The starting design is an 83-residue minibinder that rests its second and third helices against the target, subunit IIB of a PTS cellobiose transporter from Enterococcus.

Target sequence: MTTIGLYCTTGLSSALLVQALKEQLGANNEAYIIHSAPFSEIFMTGKEFDCLLLAPHTRFNQDKVASAFPDKHIILLTEEEFRSRRLQRVIDEINI

Starting design: SSSFRERLRRIIRKMAKLLSDEDYIDIMDMLIAYIEPVEEEGVSEDIIKDLRKTFESYLKDLPDKAKELRELFEEFVEVLRSA

Predicted complex (target, then binder):
């Protein structure tokens, strides 16, 4: 069971992305626990997840995130992925 | 400051009347992300250039509302520059 923390600037957009990810995973969704949160919480809660999935606008803090979580799988969404919610690259990357 | 952030958020809320709920959430999330970097490091032409490029990428799919959205966006930039 792989745990994923999905972080956007606000909790509203992260919830939309979680829904899209679950839908695109289909039956494979059961292999993951996916939790969404606003990015402001990442330094408090991010240690709890195997993978940190980040909205593109959080990139201003990318060095801080990488320093805080050097052993975690960090995936930064592109703007196109965020707008379209087409997440096949993400699905390919989280597949263990 | 709280006045700076509230002025910016008020401009964002004006965009809601021009956008679907999903487009508004996405644009709001994007614009809010620029507030803290500007507060911490000040406004730079690199940040404004990045913000403008990103905002225009959203307008490609919204041609009917682009003029009105650009007017509000320029108000947002003016407030950022006042930091």
């Amino acid at each position: 069971m792989t745990t994923i923390g999905l972080y956007c600037t606000t909790g509203l957009s992260s919830a939309l992305l979680v829904q899209a990810l679950k839908e695109q995973l289909g039956a494979n969704n059961e292999a993951y626990i996916i939790h969404s949160a606003p990015f402001s919480e990442i330094f408090m809660t991010g240690k709890e997840f195997d993978c940190l999935l980040l909205a593109p606008h959080t990139r201003f803090n990318q060095d801080k995130v990488a320093s805080a979580f050097p052993d975690k799988h960090i995936i930064l969404l592109t703007e196109e992925e965020f707008r379209s919610r087409r997440l096949q690259r993400v699905i390919d990357e989280i597949n263990i | 400051s709280s006045s700076f952030r509230e002025r910016l958020r008020r401009i964002i809320r004006k965009m809601a009347k021009l956008l679907s709920d999903e487009d508004y959430i996405d644009i709001m999330d994007m614009l809010i992300a620029y507030i803290e970097p500007v507060e911490e490091e000040g406004v730079s032409e690199d940040i404004i250039k990045d913000l403008r490029k990103t905002f225009e990428s959203y307008l490609k799919d919204l041609p009917d509302k682009a003029k009105e959205l650009r007017e509000l966006f320029e108000e947002f930039v003016e407030v950022l520059r006042s930091a």

On binder helix 2, D29 hydrogen-bonds to the target's T9, T10 and S13, I25 lies against target L12, S13 and L16, and M30 and A33 meet target H57. Helix 3 reaches the target's charged R59, E79 and R83.

All structures and outcomes here are computed, and none has been confirmed by experiment. Each candidate is made from, and compared with, the best design so far, called the reference.

## Candidate 1: position 29

Q: What does D to L at position 29 do?

A: It gives a predicted loss, and the edit is dropped. The binder has no reliable placement afterward, so new contacts are unknown. Leucine cannot make the side-chain hydrogen bonds that aspartate offers target T10 and S13, which is a likely cause.

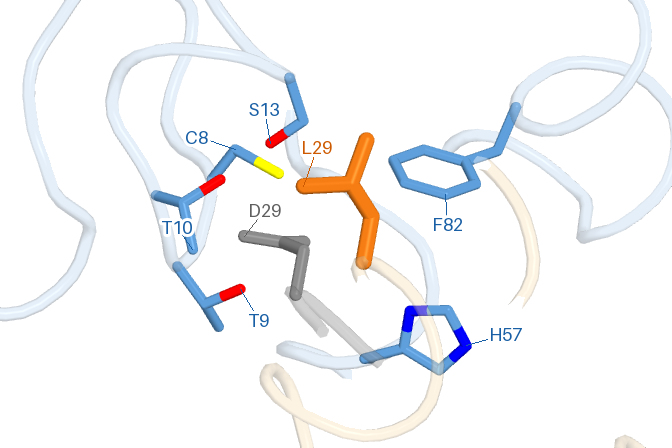
D to L at position 29 near target T9, T10 and S13, with the old side chain gray, the new one orange and target residues blue. Dashes in these pictures mark polar contacts in a single prediction; a bond that most other predictions lack is treated as absent in the text.

## Candidate 2: positions 33 and 50

Q: How does A to S at position 33 fare alongside D to W at position 50?

A: The pair is expected to reduce affinity and is not kept. In the reference, A33 touches target H57 and D50 forms a salt bridge with target R59. The new arrangement is uncertain. Tryptophan removes the charge and serine adds a hydroxyl, and either could be responsible.

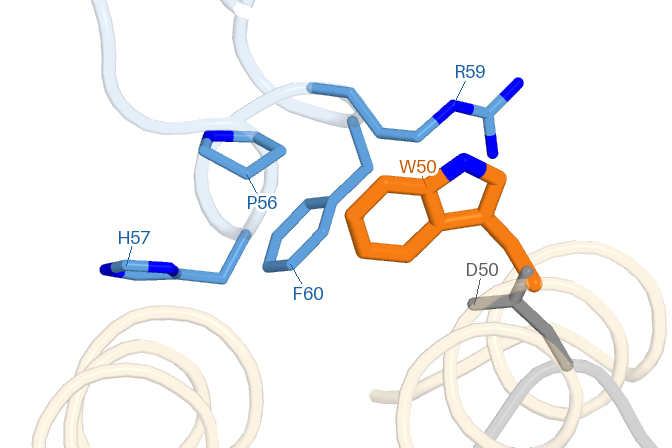
D to W at position 50 beside target H57, R59 and F60.

## Candidate 3: positions 30 and 57

Q: What about M to L at position 30 with S to N at position 57?

A: This candidate is expected to be a weaker binder, so the reference stands. M30 lies against target H57, and S57 hydrogen-bonds to target R83. Branched leucine or longer asparagine may fit less well, but the edits are not separated and no dependable complex emerges.

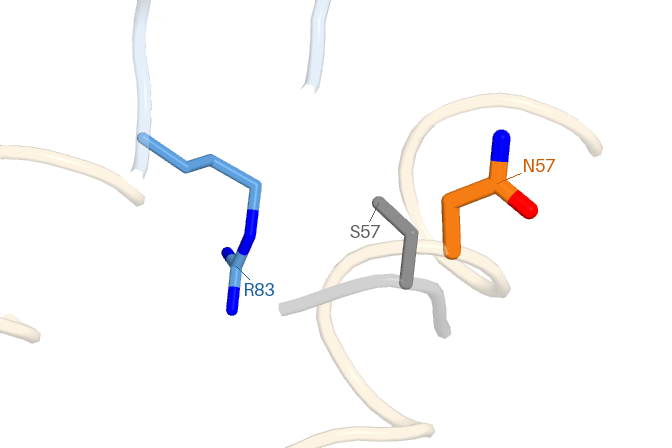
S to N at position 57 near target R83.

## Candidate 4: position 22

Q: Does E to R at position 22 matter?

A: It is predicted to be tolerated, with no real change, and E22 stays. The glutamate only grazes target L16 and R85. Arginine rests against R85 but brings like charges together, so added contact and repulsion may cancel.

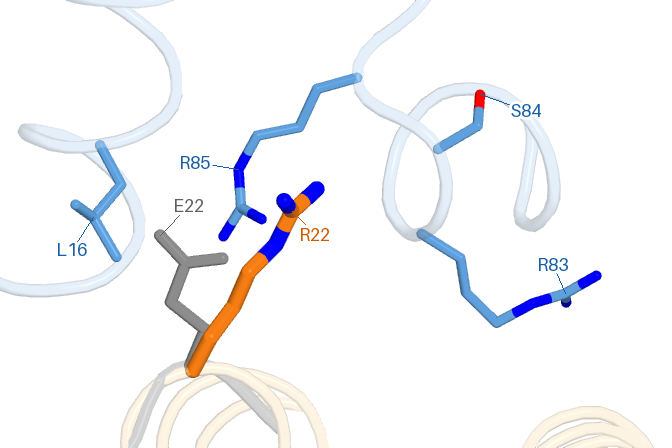
E to R at position 22 near target L16 and R85.

## Candidate 5: position 26

Q: What follows from D to E at position 26?

A: A predicted loss follows, and the edit is discarded. D26 touches target F82 and forms a salt bridge with target R85. Glutamate keeps the charge, yet the binder's placement becomes doubtful, suggesting that a longer acid suits this spot poorly.

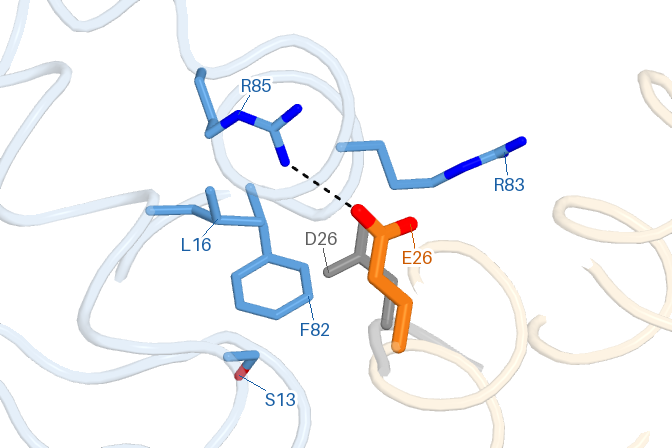
D to E at position 26 beside target F82 and R85.

## Candidate 6: position 50

Q: How does the binder take D to P at position 50?

A: The edit is predicted to be damaging and is left behind. Proline cannot replace the salt bridge to target R59, and it lacks the backbone NH that helps hold a helix together. With no trustworthy structure, both explanations remain open.

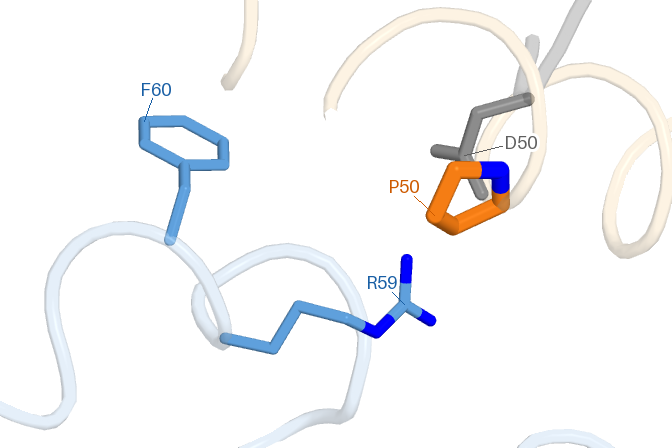
D to P at position 50 near target R59 and F60.

## Candidate 7: positions 26 and 32

Q: What comes of D to L at position 26 with I to L at position 32?

A: The result is a large predicted gain, and this becomes the reference. L26 gives up the salt bridge to target R85 and lies against target F82 and R83, while binder E22 now pairs with R85. Position 32 eases away from target T9, only brushing it and T10. Binder D29 trades a hydrogen bond to target T10 for one to T9.

A nonpolar side chain plausibly suits the F82 ring better than an acid does, although neither edit is tested alone.

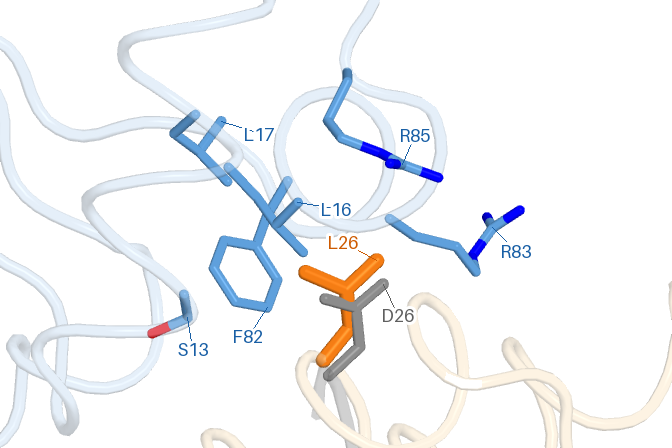
D to L at position 26 among target L16, F82, R83 and R85.

## Candidate 8: positions 29 and 50

Q: Where do D to V at position 29 and D to W at position 50 lead?

A: They are expected to reduce affinity sharply, and neither is kept. The edits remove the acid that hydrogen-bonds to target T9, T10 and S13 and the acid that pairs with target R59. No convincing bound arrangement remains, probably because hydrophobic side chains cannot serve these polar partners.

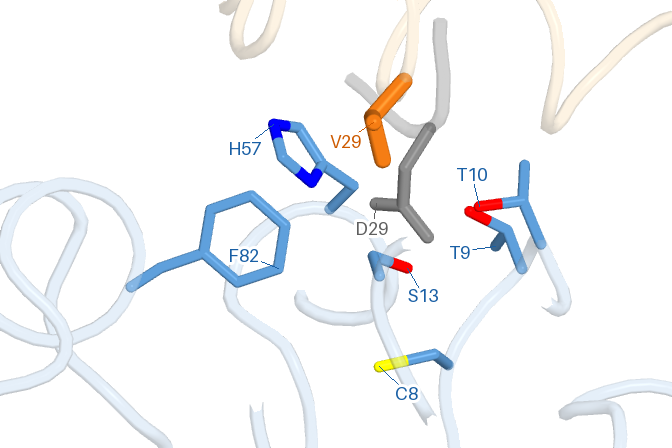
D to V at position 29 near target T9, T10 and S13.

## Candidate 9: positions 26 and 60

Q: What is the effect of L to E at position 26 plus K to E at position 60?

A: It is a large predicted loss, so the reference holds. E26 still touches target F82 and bridges to R85, but loses leucine's contact with R83. Binder D29 shifts hydrogen bonds from target T9 toward T10 and S13 and leaves F82. Binder K60 sits near the like charge of target R83, whereas E60 finds no lasting partner. The result fits a nonpolar preference at 26, though position 60 may contribute.

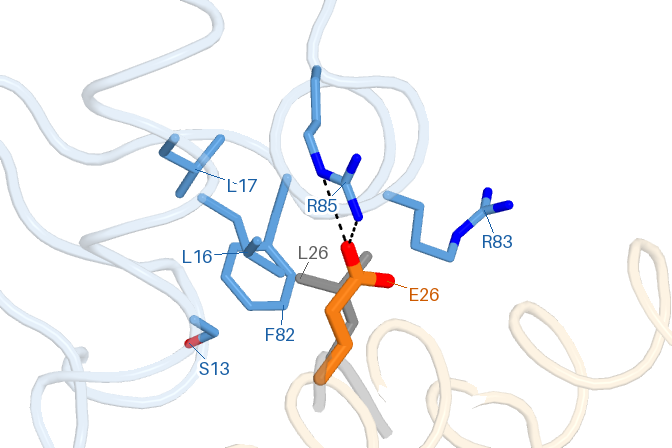
L to E at position 26 beside target F82, R83 and R85.

## Candidate 10: positions 37 and 57

Q: How do P to W at position 37 and S to D at position 57 compare with the reference?

A: Predicted affinity is about the same, and they are not carried forward. Tryptophan meets target F60 as proline does, and aspartate, like serine here, hardly reaches target R83. Binder L26 gains contact with target L16, binder T54 loses target E79, and binder K60 moves clear of R83. These shifts may offset one another.

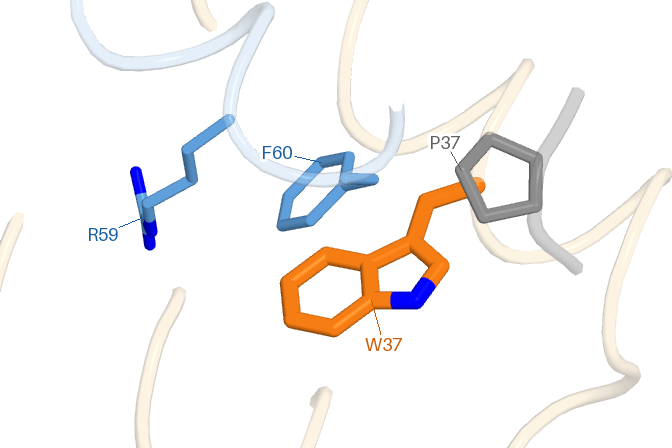
P to W at position 37 near target R59 and F60.

## Candidate 11: positions 33 and 34

Q: What happens with A to T at position 33 and Y to T at position 34?

A: This is expected to be a much weaker binder and is set aside. In the reference, A33 meets target H57, while Y34 hydrogen-bonds to target R59 and leans on F60. The new contacts cannot be trusted, but threonine may be too bulky at 33 or too short at 34. Adjacent beta-branched residues could also strain helix 2.

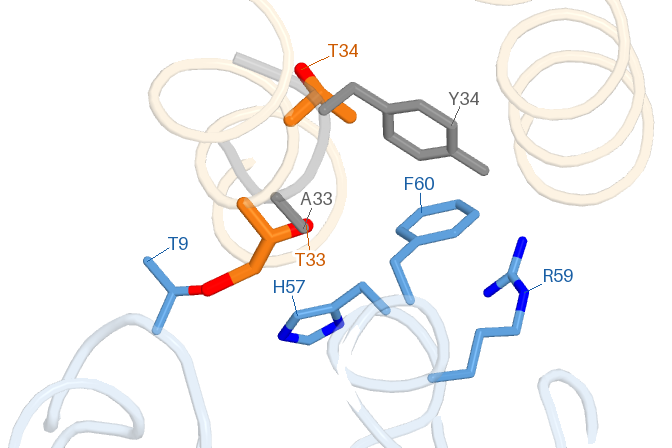
A to T at position 33 and Y to T at position 34 near target H57, R59 and F60.

## Candidate 12: position 57

Q: What does S to E at position 57 change?

A: The edit is predicted to be neutral, and serine stays. Glutamate turns a glancing contact with target R83 into a salt bridge, binder K60 is no longer near R83, and binder L26 reaches target L16. Exposed salt bridges often add little because water competes for the charges, which may apply here.

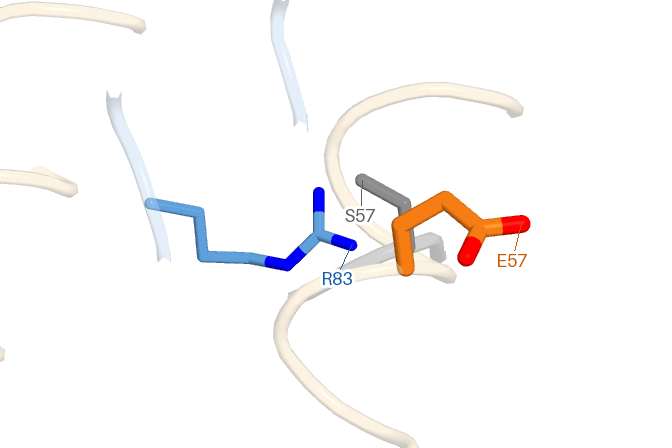
S to E at position 57 beside target R83.

## Candidate 13: position 37

Q: How does P to H at position 37 turn out?

A: It is expected to enhance affinity and joins the reference. Both residues lie against target F60, so the contacts do not explain the gain. Histidine may pair well with that ring. Simply removing proline from helix 2 is a doubtful explanation, since the candidate carrying tryptophan here shows no gain.

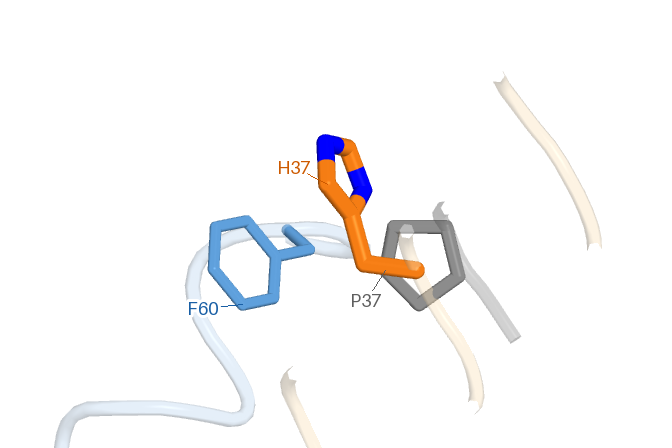
P to H at position 37 next to target F60.

## Candidate 14: position 58

Q: And Y to Q at position 58?

A: This brings a predicted loss, so tyrosine remains. Y58 rests against target R83, and glutamine exchanges that contact for a hydrogen bond to target E79. A broad aromatic face against arginine seems to be worth more than the new bond.

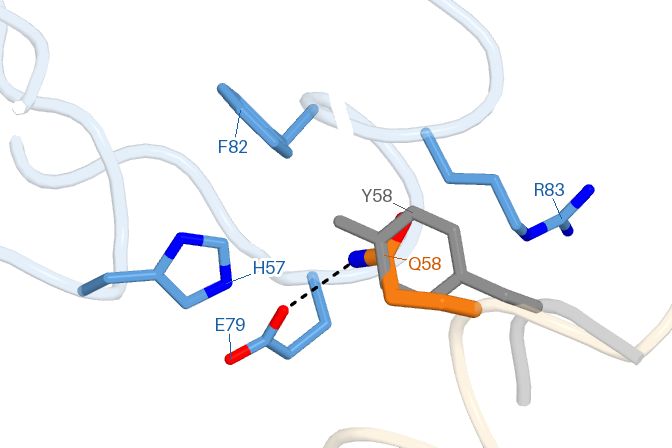
Y to Q at position 58 near target E79, F82 and R83.

## Candidate 15: position 33

Q: What results from A to G at position 33?

A: The edit is predicted to be advantageous and enters the reference. Alanine presses on target H57, whereas glycine only skims H57 and T9. Meanwhile binder D29, one helical turn away, gains contact with target C8, a hydrogen bond to T10 and a backbone hydrogen bond to H57. Glycine usually costs helix stability, but losing the methyl may let D29 settle closer.

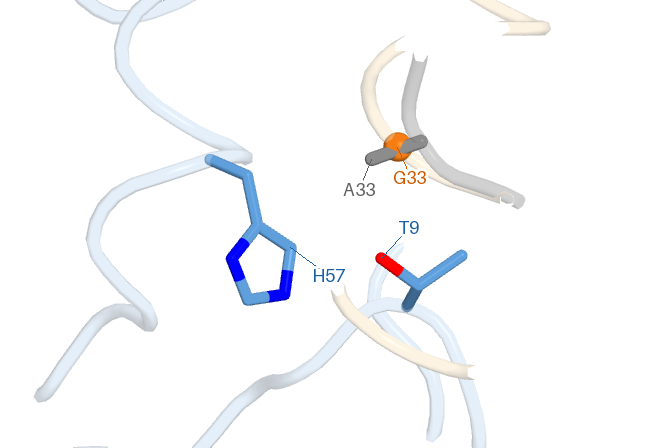
A to G at position 33 near target T9 and H57.

## Candidate 16: position 29

Q: What does D to E at position 29 bring?

A: It brings a large predicted loss, and aspartate is retained. Glutamate keeps hydrogen bonds to target T9 and T10 but loses those to S13 and H57, along with contact with C8 and F82. Binder Y34 also leaves target H57, although binder Y58 gains a hydrogen bond to target E79. The extra methylene apparently makes the acid too long for this site.

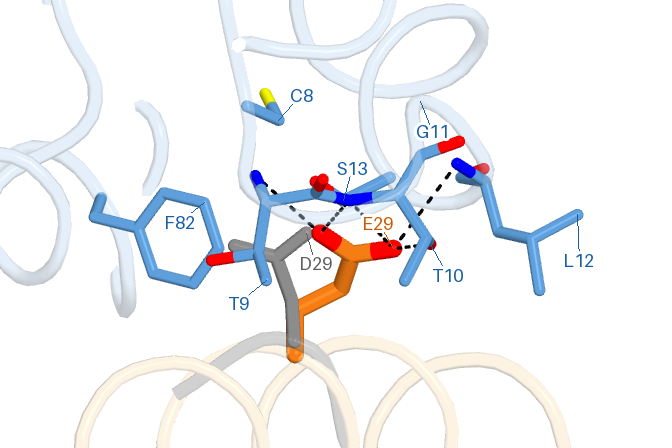
D to E at position 29 among target C8, T9, T10 and S13.

## What this target wants

The best design is candidate 15: SSSFRERLRRIIRKMAKLLSDEDYILIMDMLLGYIEHVEEEGVSEDIIKDLRKTFESYLKDLPDKAKELRELFEEFVEVLRSA

It carries D to L at position 26, I to L at position 32, A to G at position 33 and P to H at position 37. Its interface is confidently modelled, and it is expected to be a much stronger binder than the start.

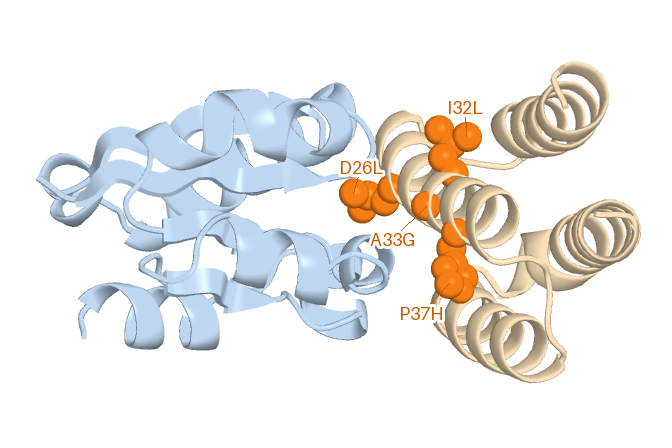
The final complex, with the target pale blue, the binder pale orange and side chains that differ from the start as orange spheres.

The predictions favor an aspartate at binder position 29, hydrogen-bonded to the target's T9 and T10 loop and to S13 and H57, with glycine at 33 apparently leaving it room. Around this polar center they favor nonpolar contacts: I25 against target L12 and L16, and leucine at 26, introduced together with L32, against target F82.

Farther out, the favored design places tyrosine at 34 and histidine at 37 against target F60, aspartate at 50 opposite target R59, and tyrosine at 58 on target R83. Binder positions 22 and 57 accept some changes of charge without predicted benefit.

The predictions argue against a longer or hydrophobic residue at 29, an acid at 26, proline at 50 and glutamine at 58. Evidence from paired edits also cautions against tryptophan at 50, larger residues at 33 and losing the tyrosine at 34.